This report follows a computational redesign of an antibody Fv, a heavy and a light variable domain, against the DUF2188 domain-containing protein. Every structure here is modelled, and every change in binding is read from a structure prediction model's confidence in the interface; nothing is measured.

Target, DUF2188 domain-containing protein: MSESTVRCWLVKREFGDRNIVTIVYATPDGTQYQRRERSSTALQTGSPVTAAADIPESDLEAVSDDEIRERYATEATRTANQYDPDEPI
Starting antibody, heavy then light chain: VH: EVKLEESGGGLVQPGGSMKLSCAASGFTFKNYVINWVRQSPEKGLEWVAEITNGMLGLAIYYAESVKERFTILRDDSKSSVYLQMNSLRAEDTGIYYCSRLKAMVSKGNSLLLDVWGAGTTVTVSS VL: DIQMTQSPTSLSASVGETVTITCRTSENIELQITWYQQKQGKSPQVLVYNAKYLLDGVPSRFSGSGSGTQYSLKINSLQPEDFGTYYCQHYHKNRMTFGGGTKLEIK

Predicted starting complex, target first:
Amino acid sequence: MSESTVRCWLVKREFGDRNIVTIVYATPDGTQYQRRERSSTALQTGSPVTAAADIPESDLEAVSDDEIRERYATEATRTANQYDPDEPI
Amino acid sequence: EVKLEESGGGLVQPGGSMKLSCAASGFTFKNYVINWVRQSPEKGLEWVAEITNGMLGLAIYYAESVKERFTILRDDSKSSVYLQMNSLRAEDTGIYYCSRLKAMVSKGNSLLLDVWGAGTTVTVSS
Amino acid sequence: DIQMTQSPTSLSASVGETVTITCRTSENIELQITWYQQKQGKSPQVLVYNAKYLLDGVPSRFSGSGSGTQYSLKINSLQPEDFGTYYCQHYHKNRMTFGGGTKLEIK
């Protein structure tokens, strides 16, 4: 069983309280995203955070706010401009 | 209405310092990457500096011609960006604009400056 | 850094003429070029993005074209309000580059 994926780019990595890191990948047009929350420990011992991720369409959520869509589009485009997809950031 | 307004320009001697301000209104300032661009008759538009919105960590980039002399700063609580200019030279004379970065993604991936202030004039002269 | 060489630096033309402004780049920029119009005493405004698409409200007498390392802005049937300076621009890896500008004067 396979599901189509969309190449998404890192738009947010924010270190919060209690060693929780919020990671957001978004489609290049900023209309869809996937939010991940990881512990700092899980990031140290797991796979690195890469510039892009191929995300199943069913795991993407719509961005409803126009300014957030613009923000994500800008950051996704900047990340894609600066890094190769598999490059650790 | 989306608006950027520069201030702080004026006359300054070579070797002097000056701080420019840019106040934003009508949009959520902290979400946007901001640039300074200057303009002179000899060079036209010349990019000066960029400060990111901090979502992937705050990052700052400078044109080589101003690196180590200029400092860009932002204060999201005041919806403002600043340009501290030190060791000013005659070639720094010009109109200084702040502007916000936007990706045009519906028909491509260009990054451009969609909103500009009216500019503030800096004159470096003895 | 990507260099952008804009030509001509200055251009005089009569109302009704067609003019073309060219921007050459040191590297392939894959259509990621923006054209700005700056009228005297005003700040620049986006005219054309992604090489060929007009921003809303821009008259259809403007057109952009090109690929690779060479791009053009064409103004058909020049009008008095088209007087001003035109700049091409590209953004690459957190650095923005403008062409040197083309001052368009009406004869």

Residues are numbered sequentially along each chain as shown, not by an antibody scheme. In the starting model the antibody sits on a target helix running from E67 to N81 and on the neighboring strand from L10 to R13, and it touches D29 in a loop. The helix offers acids (E67, E70, E75), arginines (R71, R78) and small residues (A73, T74, T77). Heavy CDR1 and CDR2 cover the start of the helix and the strand, heavy CDR3 lies along the helix, and light CDR3 reaches its far end. Each design below changes the parent, the best design so far.

The first design carries heavy M55L. In CDR2, M55 packs against target K12, R71 and Y72, and its backbone pairs with that of R13. M55L, applied to this binder, is predicted to yield a binder of the target equivalent to the parent, which stays unchanged. L55 keeps the backbone pairing and those contacts, adding V11 and E75, while heavy A103 loses its contacts with T74. One greasy side chain probably substitutes for another here.

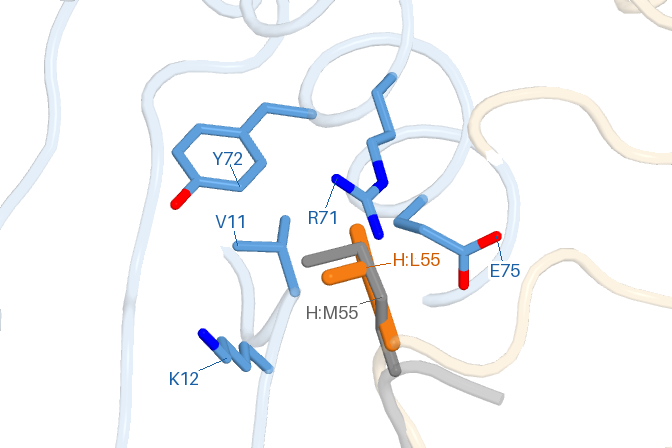
Heavy M55L beside target V11, K12, R71, Y72 and E75, with the old side chain gray, the new one orange and the target's residues blue. Here and below, any dashes link polar atoms that lie close in one sampled model; a bond that most other predictions lack is treated as absent in the text.

The next design combines heavy N31S + L56F + L101V. In the parent, N31 hydrogen-bonds to and packs on target R71, L56 packs on L10, V11 and K12, and L101 packs on T74 and R78. Carrying these mutations, the binder is predicted to attach to the target much less firmly, and the parent stands. The model finds no reliable placement for the variant, so no contacts can be compared, and the three mutations cannot be told apart.

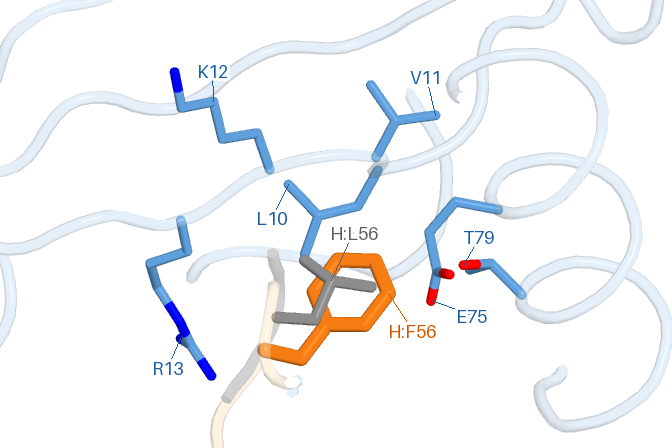
Heavy L56F near target L10, V11, K12, R13, E75 and T79.

Heavy R100D + L101S changes two neighbors in CDR3. R100 only grazes target E70, while L101 packs on T74 and R78. Predicted binding verdict: much worsened, so neither mutation is kept. The pose is again unreliable. An aspartate near E70 would set like charges close together, and serine gives up leucine's greasy bulk; either could contribute.

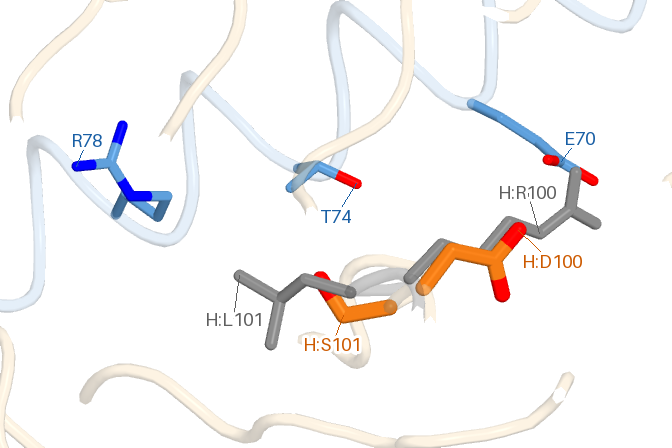
Heavy R100D and L101S laid onto the earlier design's pose, with target E70, T74 and R78.

Consider heavy N31Y + L101E with light I33V. N31 contacts target R71, L101 packs on T74 and R78, and light I33, in CDR1, has no steady contact with the target. The combination is predicted to worsen binding greatly, and the parent is retained. With no dependable pose, the share of each mutation is unknown, though glutamate is a poor stand-in for a greasy leucine.

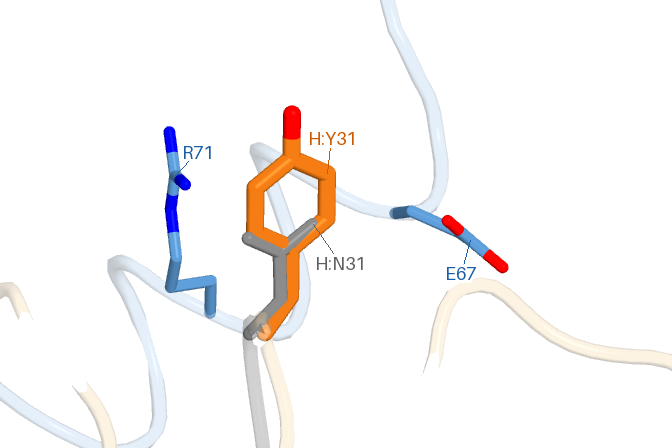
Heavy N31Y laid onto the earlier design's pose, near target E67 and R71.

Heavy L56I + light Y91H pairs a CDR2 mutation with one in light CDR3. L56 packs on target L10, V11 and K12; Y91 hydrogen-bonds to R78. Checked in silico, the pair looks like a binder downgrade, and the parent carries on. I56 keeps L10 and V11 but loses K12, H91 merely brushes N81, and light K93 loses its backbone bond to N81. The lost contacts fit the predicted decline without showing which mutation matters more.

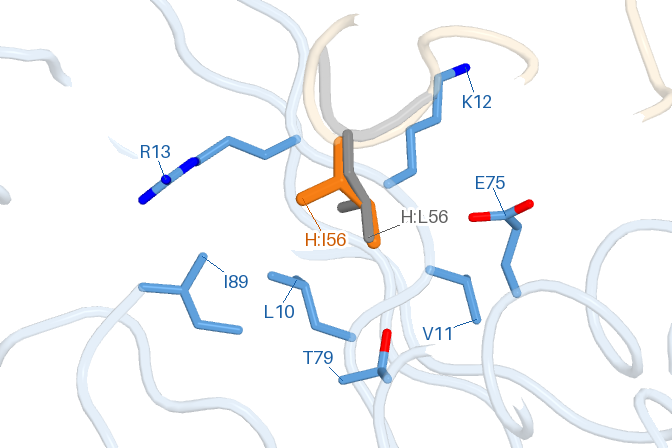
Heavy L56I beside target L10, V11, K12, R13, E75, T79 and I89.

Heavy F27V + E50G + K102H touches all three heavy CDRs. F27 and E50 lightly touch target E67 and R78 respectively, while K102 packs on E70 and forms a salt bridge with it. The triple mutation, applied to this binder, is predicted to yield a much looser binder of the target, and it is set aside. No trustworthy pose emerges. Histidine is often uncharged, so it may be a weaker partner for E70, but the other two mutations could be just as responsible.

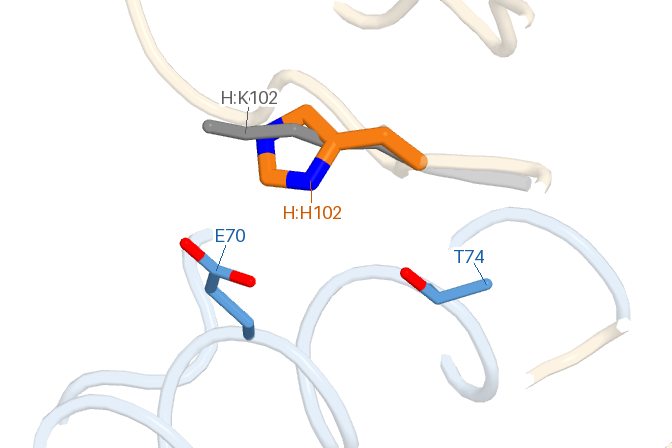
Heavy K102H laid onto the earlier design's pose, with target E70 and T74.

Heavy L111K stands alone. L111, late in CDR3, packs on target T77 and R78. Carrying it, the binder is predicted to attach to the target much less firmly, and L111 remains in the parent. The model cannot place this variant with confidence either. Because this is a single mutation, the predicted loss belongs to it: the position probably relies on a greasy side chain, which a charged lysine replaces poorly.

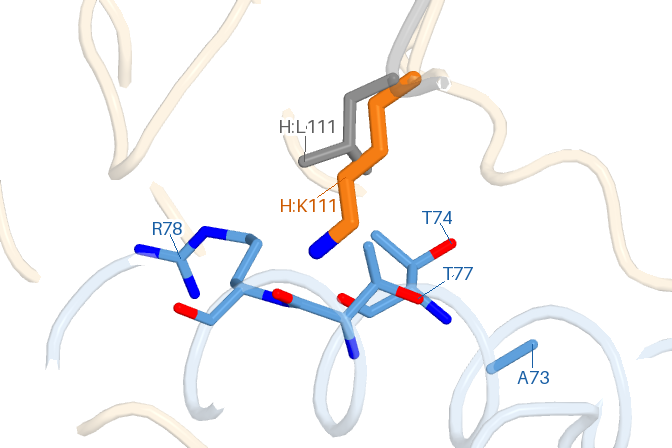
Heavy L111K laid onto the earlier design's pose, near target A73, T74, T77 and R78.

Heavy Y32I removes a CDR1 tyrosine that hydrogen-bonds to target E70. Predicted binding verdict: steady, with the parent unchanged. I32 has no lasting contact with the target, but heavy R100 now forms a salt bridge with E70 and heavy N109 bonds to and packs on T77. These gains may offset the lost tyrosine bond, along with smaller losses at A103 and V105.

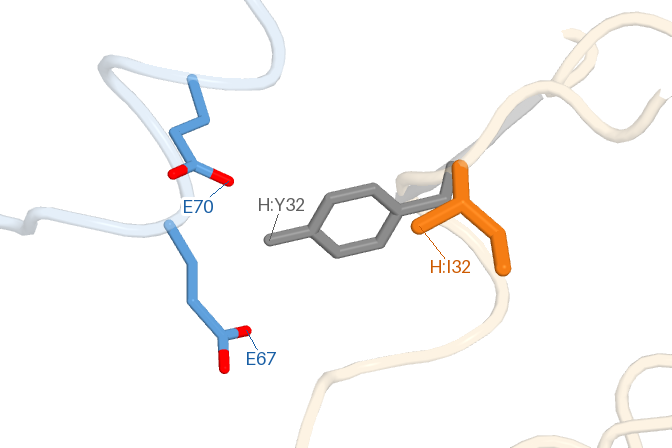
Heavy Y32I near target E67 and E70.

Consider heavy F27L + T28V + N53L. F27 barely reaches target E67, T28 hydrogen-bonds to E67 through both backbone and side chain, and N53 hydrogen-bonds to E75. Together they are predicted to worsen binding, and the parent holds. L27 and V28 pack on E67, and V28 keeps the backbone bond, but L53 no longer bonds to E75 and reaches R71 only through its backbone. Trading polar side chains for greasy ones beside acids is a likely cost, shared among the mutations in unknown proportions.

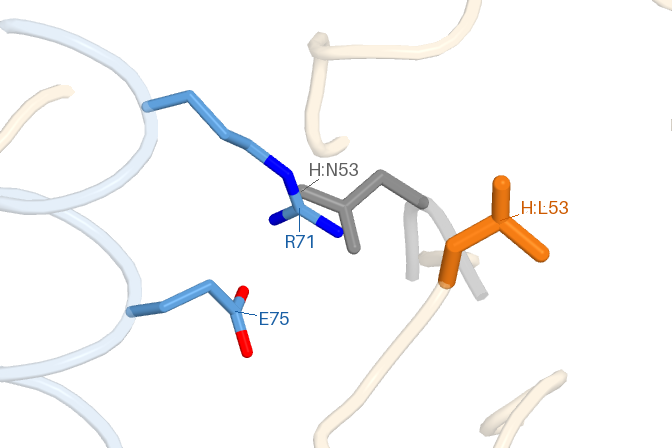
Heavy N53L beside target R71 and E75.

Heavy L101M + L111P alters two CDR3 leucines, the first packing on target T74 and R78, the second on T77 and R78. Checked in silico, the pair looks like a severe binder downgrade, and both leucines stay. The model settles on no clear pose. Proline is rigid and may disturb the loop, but the effect of methionine cannot be separated from it.

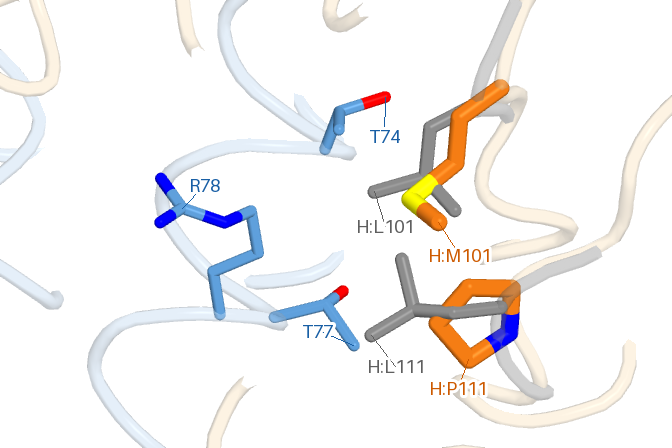
Heavy L101M and L111P laid onto the earlier design's pose, with target T74, T77 and R78.

Heavy V105T is a single change in CDR3, where V105 packs on target D29 and A73. The mutation, applied to this binder, is predicted to yield a tighter binder of the target, so V105T enters the parent. T105 keeps D29, gives up A73 and gains P28. Threonine is about the size of valine but polar, which may suit the ground beside D29 better.

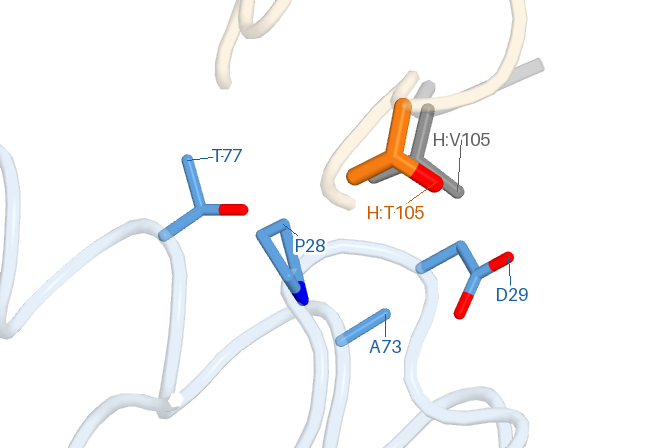
Heavy V105T near target P28, D29, A73 and T77.

On that new parent, heavy L101F replaces a leucine that now packs on target R78. Carrying it, the binder is predicted to attach to the target much less firmly, and L101 is kept. Yet F101 packs on both T74 and R78, and heavy V33 and light Y91 gain contacts too; only T105's packing on P28 is lost. The contact list does not explain the result. The larger ring may simply fit poorly in a space that holds leucine.

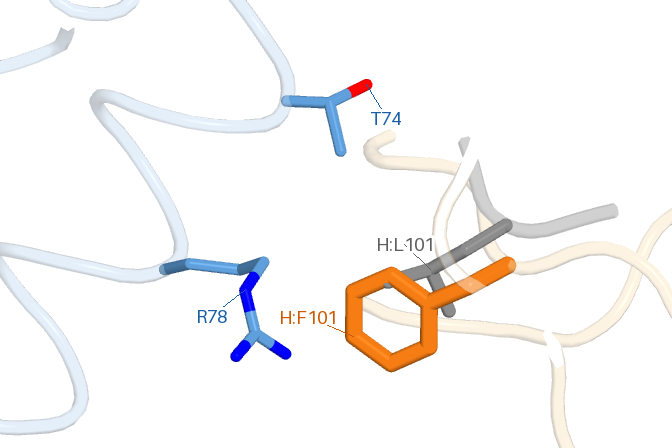
Heavy L101F beside target T74 and R78.

Heavy N53T + K102R makes two conservative changes. N53 hydrogen-bonds to and packs on target E75, and K102 packs on and salt-bridges E70. Predicted binding verdict: steady, and neither mutation is carried forward. T53 keeps the bond to E75 but not the packing, and R102 keeps both contacts with E70. Preserving the positive charge opposite E70 probably helps the pair hold level.

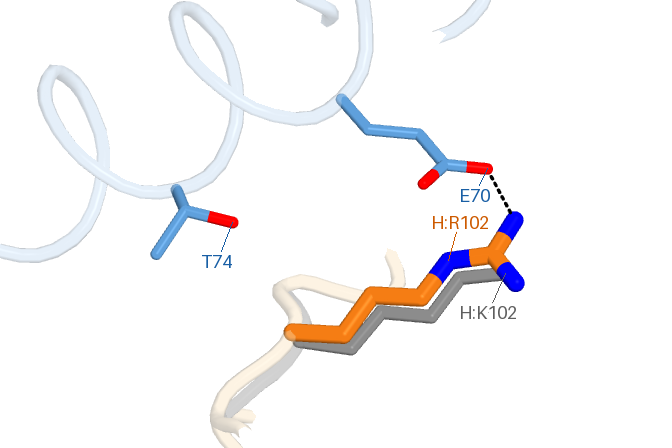
Heavy K102R near target E70 and T74.

Consider heavy N109L, at a CDR3 position where asparagine just grazes target T77. It is predicted to worsen binding greatly, and N109 remains. L109 actually packs on P28 and T77, so more contact does not mean a better predicted interface. Heavy N53 loses its bond to E75 in this model, and a greasy side chain may be unwelcome in a polar spot, but the contacts do not settle the matter.

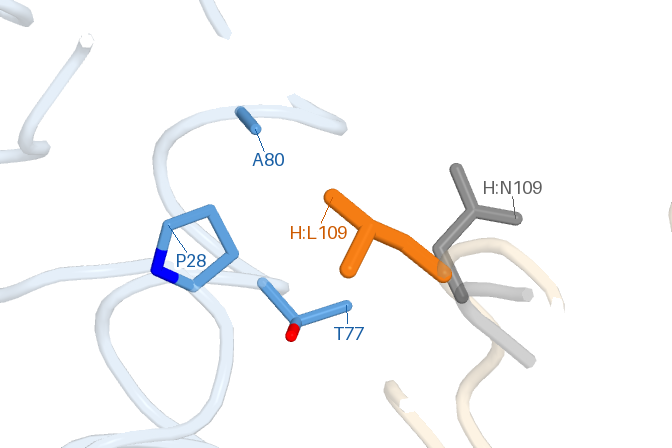
Heavy N109L beside target P28, T77 and A80.

Heavy T28I + L111E joins a CDR1 mutation to a CDR3 one. T28 bonds to target E67 through backbone and side chain, while L111 packs on T77 and R78. Checked in silico, the pair looks like a major binder downgrade, and the parent survives. No pose can be relied on. Isoleucine cannot make threonine's side-chain hydrogen bond, and glutamate replaces a greasy leucine with a charge; the two effects remain entangled.

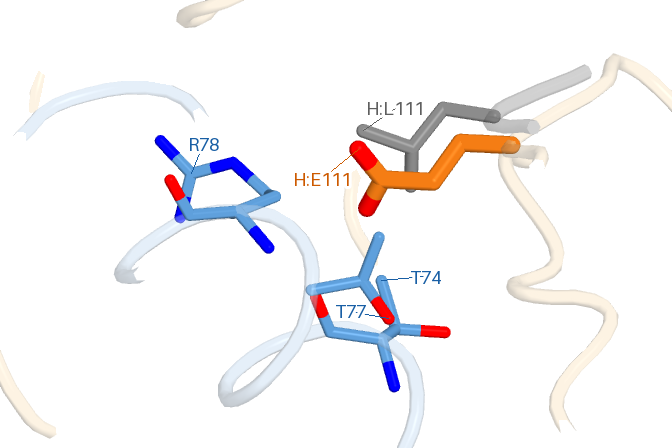
Heavy L111E laid onto the earlier design's pose, near target T74, T77 and R78.

Heavy A103G trims a CDR3 alanine that packs on target T74 and T77 and makes a backbone hydrogen bond to T74. The mutation, applied to this binder, is predicted to yield a much looser binder of the target, and A103 stays. G103 keeps the backbone bond but loses the packing. Glycine has no side chain to fill the space and is more flexible, which likely costs the loop some of its hold.

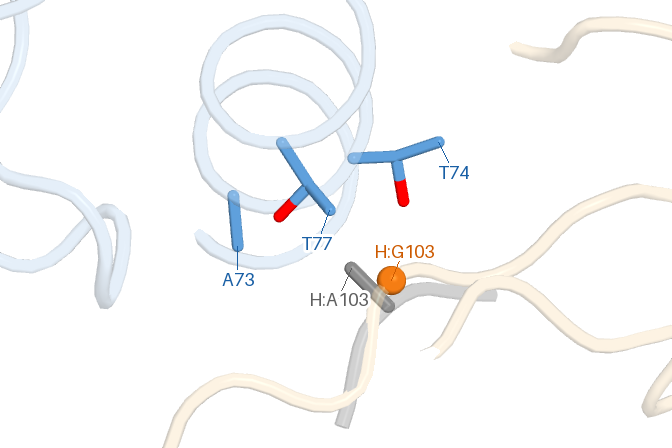
Heavy A103G beside target A73, T74 and T77.

Heavy N53T + M55L + A103V follows. N53 bonds to and packs on target E75; M55 packs on V11, K12, R71 and Y72 and pairs with R13 through its backbone; A103 packs on T74 and T77 and has its backbone bond to T74. Carrying all three, the binder is predicted to attach to the target more firmly, and they join V105T in the parent. T53 barely meets R71 and E75, L55 packs on K12, R71 and E75 while keeping the R13 pairing, and V103 packs on A73 and T74 without the backbone bond. Elsewhere, the side chain of N109 bonds to the backbone of P28. Valine's extra greasy surface may help against the small helix residues, but A103V is never tested alone.

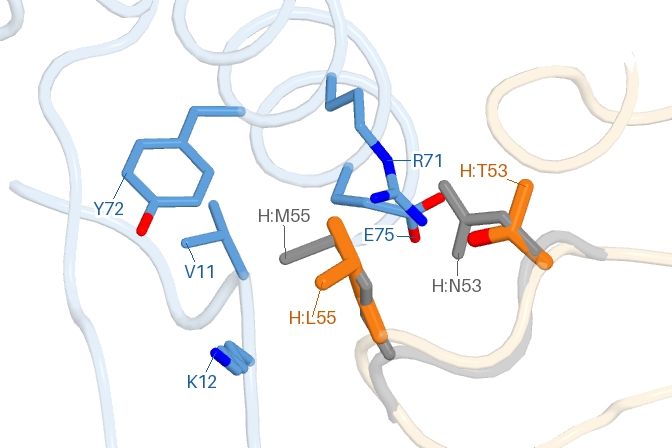
Heavy N53T and M55L near target V11, K12, R71, Y72 and E75.

Heavy T52S + light M96W changes a CDR2 threonine that packs on target R78 and a light CDR3 methionine without steady target contact. Predicted binding verdict: improved, so both are adopted. S52 only skims R78, and W96 still does not contact the target steadily. Heavy V33 now packs on R78 and light Y91 on N81, while heavy N31 loses a bond to E67 and L111 its packing on R78. These mixed changes do not clearly explain the gain; any help from W96 would have to be indirect.

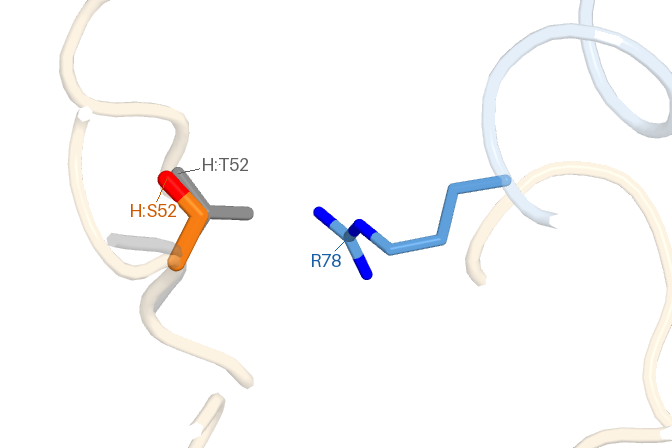
Heavy T52S beside target R78.

This last design is the best overall. It combines heavy T52S, N53T, M55L, A103V and V105T with light M96W, and is predicted to bind far more tightly than the starting antibody.

Final antibody, heavy then light chain: VH: EVKLEESGGGLVQPGGSMKLSCAASGFTFKNYVINWVRQSPEKGLEWVAEISTGLLGLAIYYAESVKERFTILRDDSKSSVYLQMNSLRAEDTGIYYCSRLKVMTSKGNSLLLDVWGAGTTVTVSS VL: DIQMTQSPTSLSASVGETVTITCRTSENIELQITWYQQKQGKSPQVLVYNAKYLLDGVPSRFSGSGSGTQYSLKINSLQPEDFGTYYCQHYHKNRWTFGGGTKLEIK

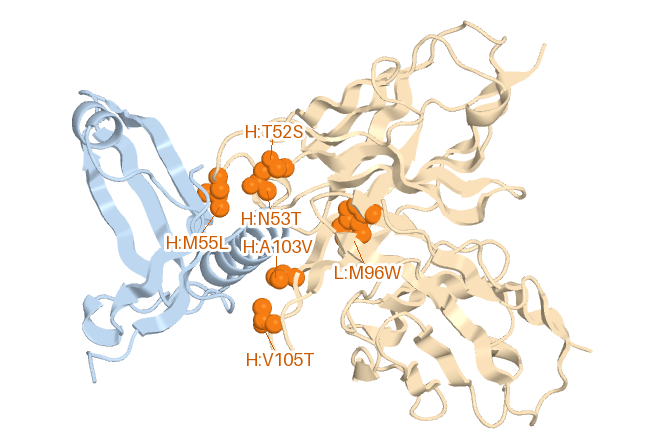
The whole final complex, target pale blue and antibody pale orange, with the side chains that differ from the starting design as orange spheres.

The predictions favor a binder that matches the helix's mix of charged and small residues. Opposite target E70, heavy 102 should stay positive: lysine forms the salt bridge, and arginine keeps it in a pair that holds level. Heavy E50 pairs with R78 in the final model. Near E67 and R71, polar T28 and N31 seem worth keeping, though their replacements are tested only in combinations. Y32 is more forgiving, since isoleucine costs nothing overall.

Against the strand, heavy 55 accepts methionine or leucine, and L56 is best left alone, with the caution that its variants always come with other mutations. In CDR3, L111 should stay greasy and uncharged, as the lysine variant shows by itself. L101 tolerates none of the changes tried, and phenylalanine alone is enough for a large predicted loss. Position 103 needs a small side chain rather than none; valine appears in a successful combination. Threonine suits position 105 beside D29, and N109 should remain polar, bonding to P28 and T77 in the final model.

What to avoid is charge in place of the CDR3 leucines, glycine at 103, and added bulk valued only for the contacts it makes: L101F and N109L both gain packing, yet are predicted to bind much worse.